# A nanobody against tetracenomycin polyketide synthesis protein TcmI

Target, TcmI from Thermomonosporaceae: MSRTLIVAKMDRDNADEVKRIFAESDNSELPHLLGVRERRLYRFHDLYFHSIESDESLAAPLAEVRENPLWIDINSRLSGLISAYDPQTWRSPRDAMAEEFYLWRPSR

Starting nanobody, numbered sequentially along the chain: QVQLVESGGALVQPGGSLRLSCAASGFTVSKSIMRWYRQAPGKEREWVAGMYGVDDETSYEDSVKGRFTISRDDARNTVYLQMNSLKPEDTAVYYCNVYKERLYWGQGTQVTVSS

None of these binders has been made or assayed, so all structures and binding effects are predictions.

## The CDR2 contact

What does p.Tyr52Trp do to the starting design, the first baseline, where binder Tyr52 hydrogen-bonds to target Glu56 and rests against Glu56 and Ala60? Computed binding goes down sharply, and the candidate has no reliable placement on the target. Tryptophan is bulkier and lacks a hydroxyl, so it may be unable to reproduce tyrosine's fit.

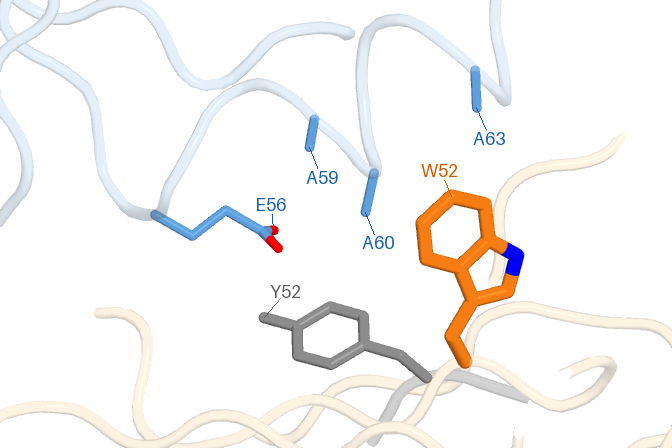
The p.Tyr52Trp site, with the old side chain in gray, the new one in orange, and target Glu56, Ala59, Ala60 and Ala63 in blue. Here and below, any dashes link polar atoms that lie close in one sampled model; only those that persist from model to model count as bonds in the text.

How does p.Tyr52Met fare, with a flexible chain replacing the ring beside target Glu56 and Ala60? Computed binding goes down. Methionine still touches Ala60 but loses Glu56, which suggests that nonpolar contact supplies only part of what tyrosine offers.

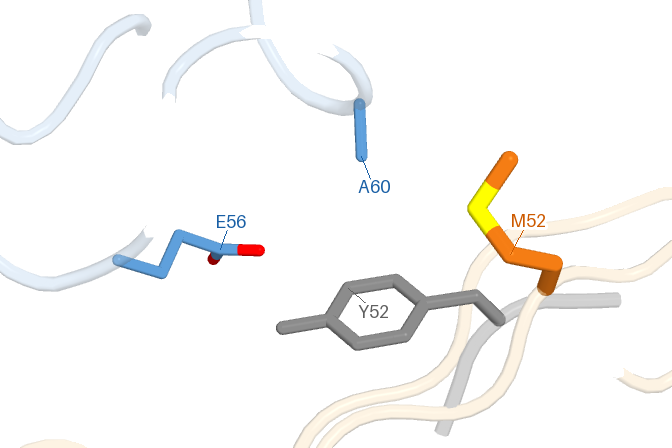
The p.Tyr52Met site with target Glu56 and Ala60.

## The CDR3 contacts

Binder Leu103 lies against target Leu33, so what follows from p.Leu103Phe? Computed binding goes up, and this candidate becomes the baseline. Phenylalanine has the same partner, Leu33, and its broader ring probably covers that hydrophobic side chain more fully.

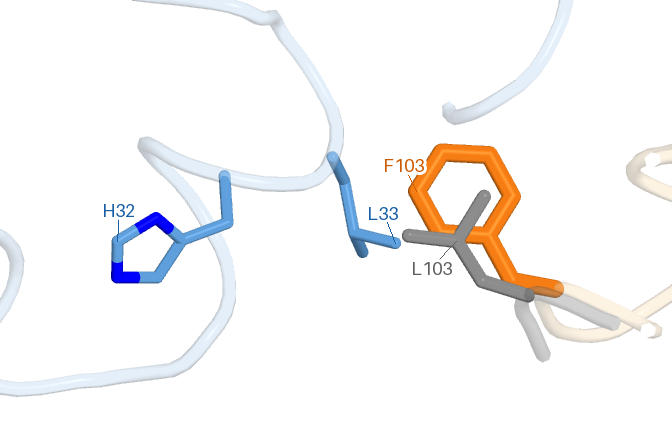
The p.Leu103Phe site with target His32 and Leu33.

In this baseline, binder Tyr99 touches target Leu33, Glu64 and Val65 and hydrogen-bonds to Asn68. What is the effect of p.Tyr99Met? There is a large drop in computed binding, and the model cannot place the nanobody with confidence. Methionine could suit the nonpolar neighbours, but it offers neither a flat ring nor a good partner for Asn68.

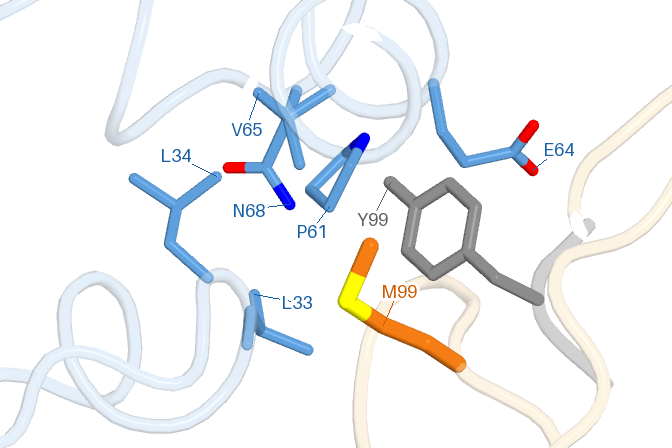
The p.Tyr99Met site with target Leu33, Leu34, Pro61, Glu64, Val65 and Asn68.

What about p.Tyr99Ile, which puts a branched hydrocarbon in the same cluster of target residues? Computed binding goes down steeply, leaving no dependable binding orientation. Isoleucine is shorter and has no polar tip, so it probably cannot link the Leu33 patch to Asn68.

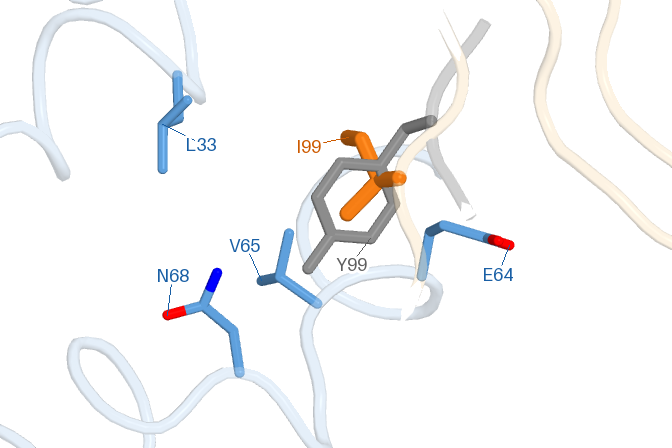
The p.Tyr99Ile site with target Leu33, Glu64, Val65 and Asn68.

## Around target Glu56 and Glu64

How does p.Tyr52Asn compare with the baseline, whose tyrosine meets target Glu56 and Ala60? Computed binding goes down, and the asparagine makes no lasting contact with the target. Its amide can donate hydrogen bonds, but it likely sits too close to the binder's backbone to reach Glu56.

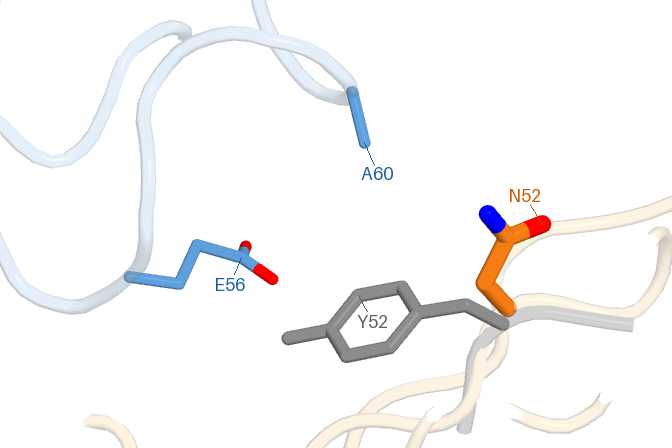
The p.Tyr52Asn site with target Glu56 and Ala60.

In CDR1, binder Arg35 lies against target Glu56 and forms salt bridges with Glu56 and Glu64. What happens with p.Arg35Lys, which keeps the positive charge? Computed binding goes down by a wide margin, and the placement becomes uncertain. Arginine's broad guanidinium group can engage carboxylates in different directions, an arrangement that lysine's compact amino group may not match.

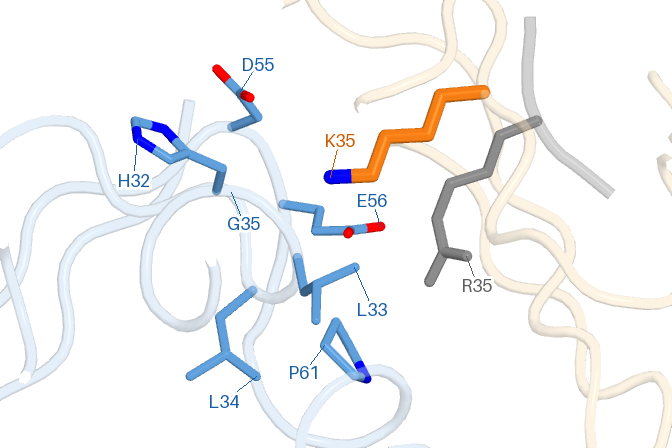
The p.Arg35Lys site with target His32, Leu33, Leu34, Gly35, Asp55, Glu56 and Pro61.

What comes of p.Tyr52His, which offers a different polar ring to tyrosine's partners, target Glu56 and Ala60? The loss in computed binding is large, and no trustworthy complex emerges. Histidine's smaller ring holds its polar atoms nearer the backbone, perhaps in the wrong place for Glu56.

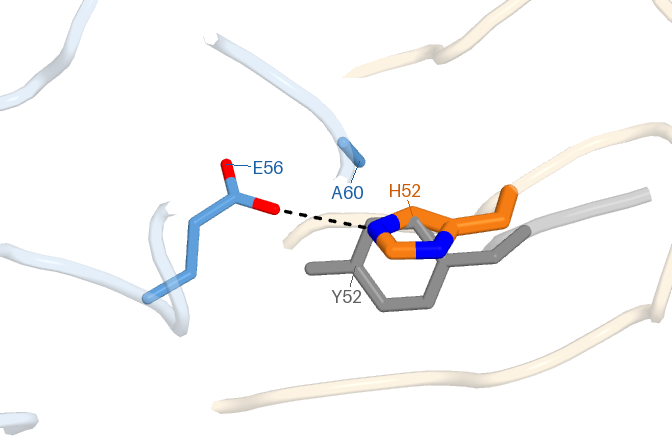
The p.Tyr52His site with target Glu56 and Ala60.

## The patch by target Asn68

The mutation p.Tyr99Phe removes only the hydroxyl from the binder residue that meets target Leu33, Glu64, Val65 and Asn68. How does computed binding respond? It goes down sharply, and the nanobody's position is left in doubt. Because the ring is retained, this candidate points to the hydroxyl, and presumably its hydrogen bond to Asn68, as a key part of the interaction.

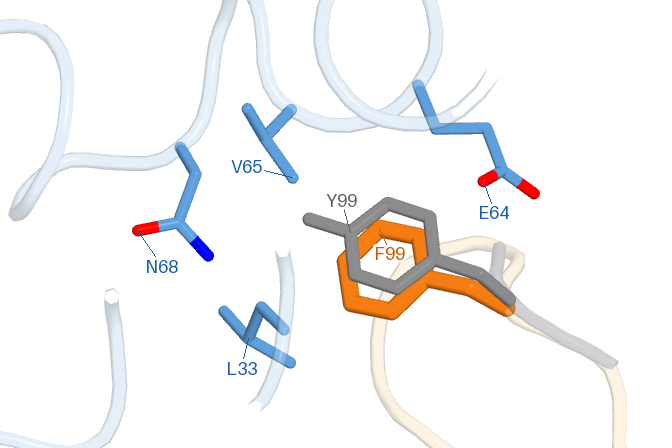
The p.Tyr99Phe variant laid onto the baseline's pose, with target Leu33, Glu64, Val65 and Asn68.

And what of p.Tyr99Val, a much smaller side chain facing those same target residues? Computed binding goes far down, with no convincing docked arrangement. Valine gives up both reach and hydrogen bonding, consistent with the idea that this site needs a hydroxyl held out on a ring.

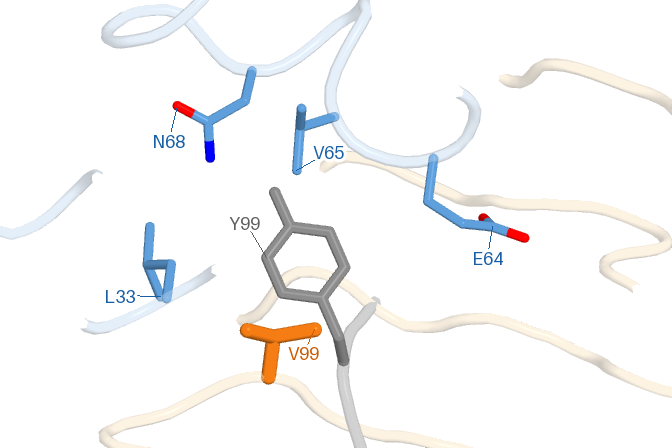
The p.Tyr99Val site with target Leu33, Glu64, Val65 and Asn68.

## CDR1 and CDR2 at the acidic surface

What results from p.Arg35Pro, at the binder position that bridges target Glu56 and Glu64? Computed binding goes down heavily, and the model finds no secure placement. Proline cannot form salt bridges, and its constrained backbone may also disturb the nanobody's strand here.

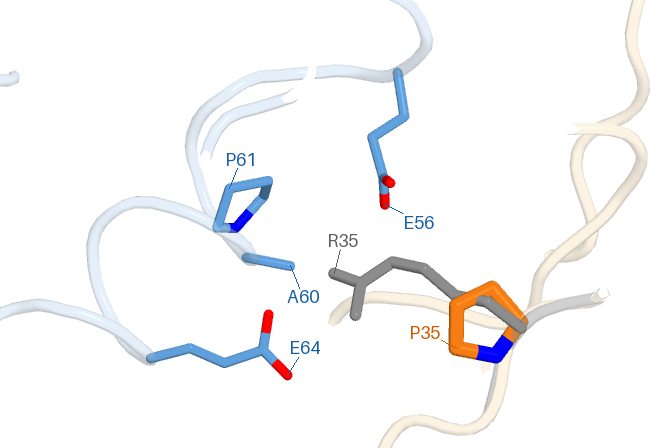
The p.Arg35Pro variant laid onto the baseline's pose, with target Glu56, Ala60, Pro61 and Glu64.

Binder Ser59 in CDR2 only grazes target Glu56, so what does the added methyl group of p.Ser59Thr do? It brings a large fall in computed binding. The threonine has no consistent contact with the target, and the contacts do not explain so big an effect.

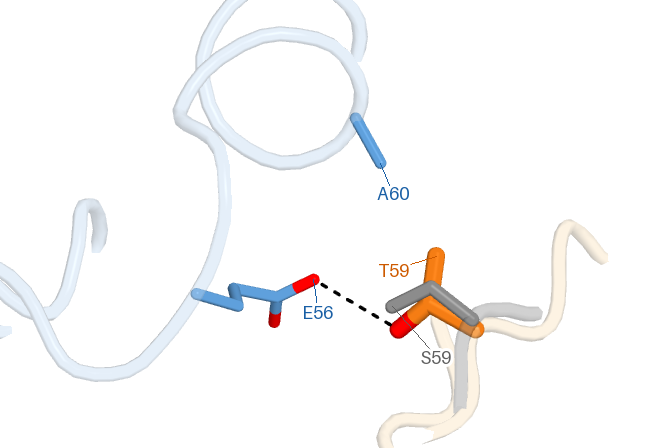
The p.Ser59Thr site with target Glu56 and Ala60, with the old binder laid onto the new pose.

How does the nanobody respond to p.Arg35Ala, which trims the partner of target Glu56 and Glu64 to a methyl group? Computed binding goes down greatly, and the complex is poorly defined. Alanine is easy on the backbone, so the likely cause is the missing arginine side chain. Together with the lysine result, this suggests that both its charge and its shape matter.

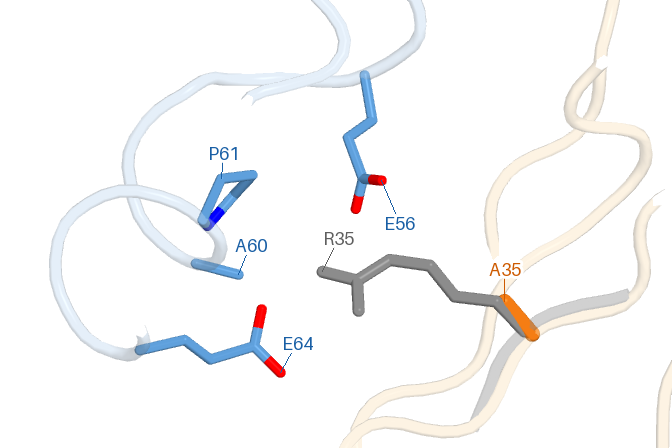
The p.Arg35Ala variant laid onto the baseline's pose, with target Glu56, Ala60, Pro61 and Glu64.

Where does p.Tyr52Lys lead, with a positive charge replacing the ring that meets target Glu56 and Ala60? Computed binding goes down sharply, and no orientation is predicted with confidence. Lysine could in principle pair with Glu56, but its flexible chain probably cannot stand in for a rigid ring with a well-placed hydroxyl.

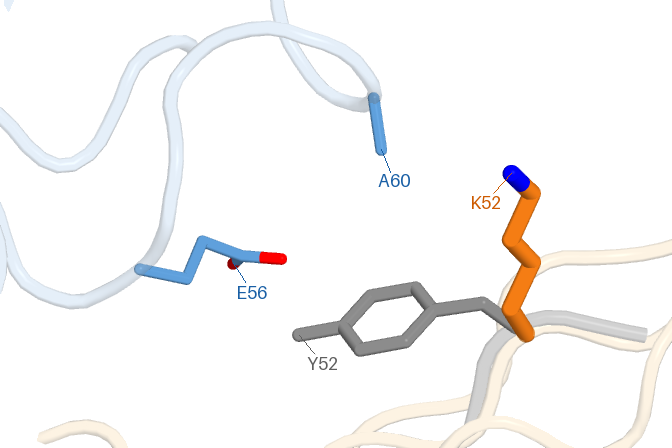
The p.Tyr52Lys variant laid onto the baseline's pose, with target Glu56 and Ala60.

## The CDR1 contact by target Ala60 and Glu64

Binder Ile33 sits against target Ala60 and Glu64. What is the result of p.Ile33Arg? Computed binding takes a large step down, and the candidate lacks a reliable pose. Although acidic target residues are close, a long charged chain may crowd the site or interfere with the binder's neighbouring Arg35.

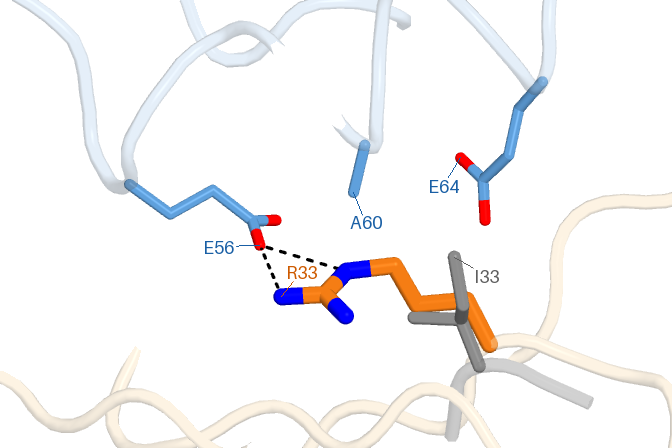
The p.Ile33Arg site with target Glu56, Ala60 and Glu64.

What changes with p.Ile33Met, which keeps a nonpolar residue where isoleucine meets target Ala60 and Glu64? Computed binding goes down steeply, and the placement is unresolved. Methionine is longer and unbranched, so this position may depend on shape as well as hydrophobicity.

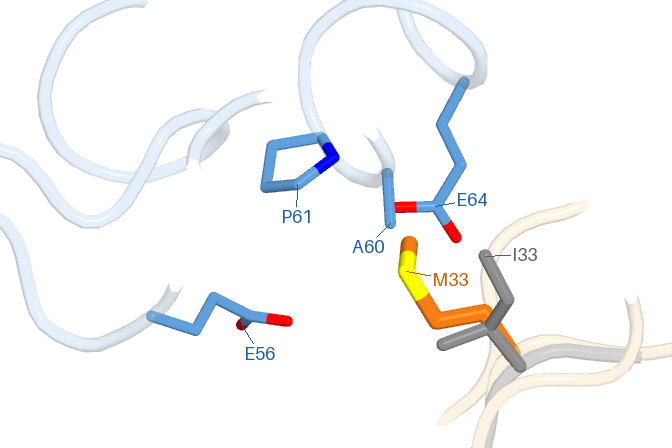
The p.Ile33Met variant laid onto the baseline's pose, with target Glu56, Ala60, Pro61 and Glu64.

How does p.Ile33Val fare, taking a carbon off the side chain that touches target Ala60 and Glu64? Computed binding goes up, making this candidate the new baseline. Valine stays against Glu64 but no longer reaches Ala60. A lost contact does not itself explain the gain, but a shorter side chain that keeps the branch near the backbone may let the surrounding residues settle more comfortably.

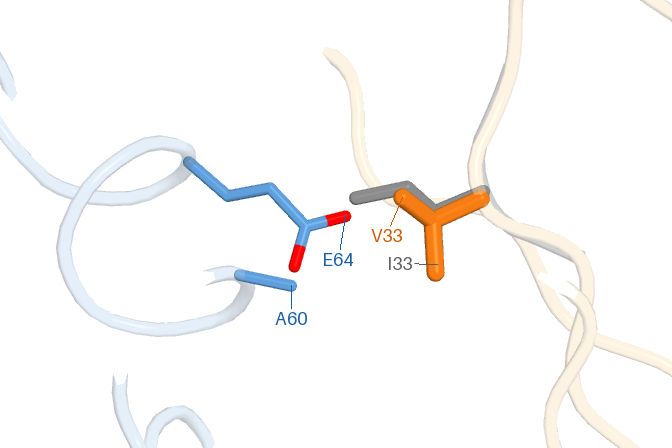
The p.Ile33Val site with target Ala60 and Glu64.

## The whole interface

The best design overall carries p.Ile33Val/p.Leu103Phe. Its computed binding is above that of the starting nanobody, and its interface is predicted with moderate confidence.

Final sequence: QVQLVESGGALVQPGGSLRLSCAASGFTVSKSVMRWYRQAPGKEREWVAGMYGVDDETSYEDSVKGRFTISRDDARNTVYLQMNSLKPEDTAVYYCNVYKERFYWGQGTQVTVSS

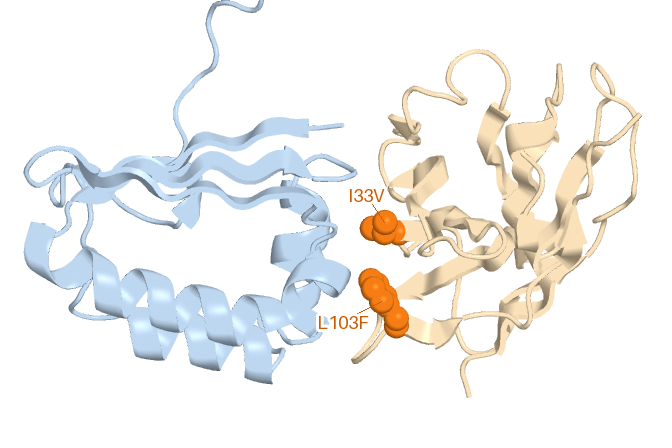
The final complex, with the target in pale blue, the binder in pale orange, and the side chains changed by p.Ile33Val/p.Leu103Phe as orange spheres.

The predictions favor keeping binder Arg35, Tyr52 and Tyr99, since every replacement tried at these positions lowers computed binding. Arg35 bridges target Glu56 and Glu64, and Tyr52 hydrogen-bonds to Glu56 while covering Ala60. Tyr99 lies across Leu33, Glu64 and Val65 and bonds to Asn68.

Around these residues, the predictions favor a small, branched, nonpolar side chain at binder position 33, against target Glu64, and an aromatic ring at binder position 103, against target Leu33. The binder's framework also takes part, though it was not varied: Trp47 rests on target Asp55 and Glu56, and Glu61 forms a salt bridge with target Arg37, in place of its initial hydrogen bond to the backbone of target Met1.

The predictions argue against long side chains at binder position 33, and against adding positive charge at 33 or 52 merely because the target surface is acidic. They also warn against assuming that similar residues are interchangeable: on the binder, lysine for Arg35, phenylalanine for Tyr99 and threonine for Ser59 each carry a large cost in computed binding.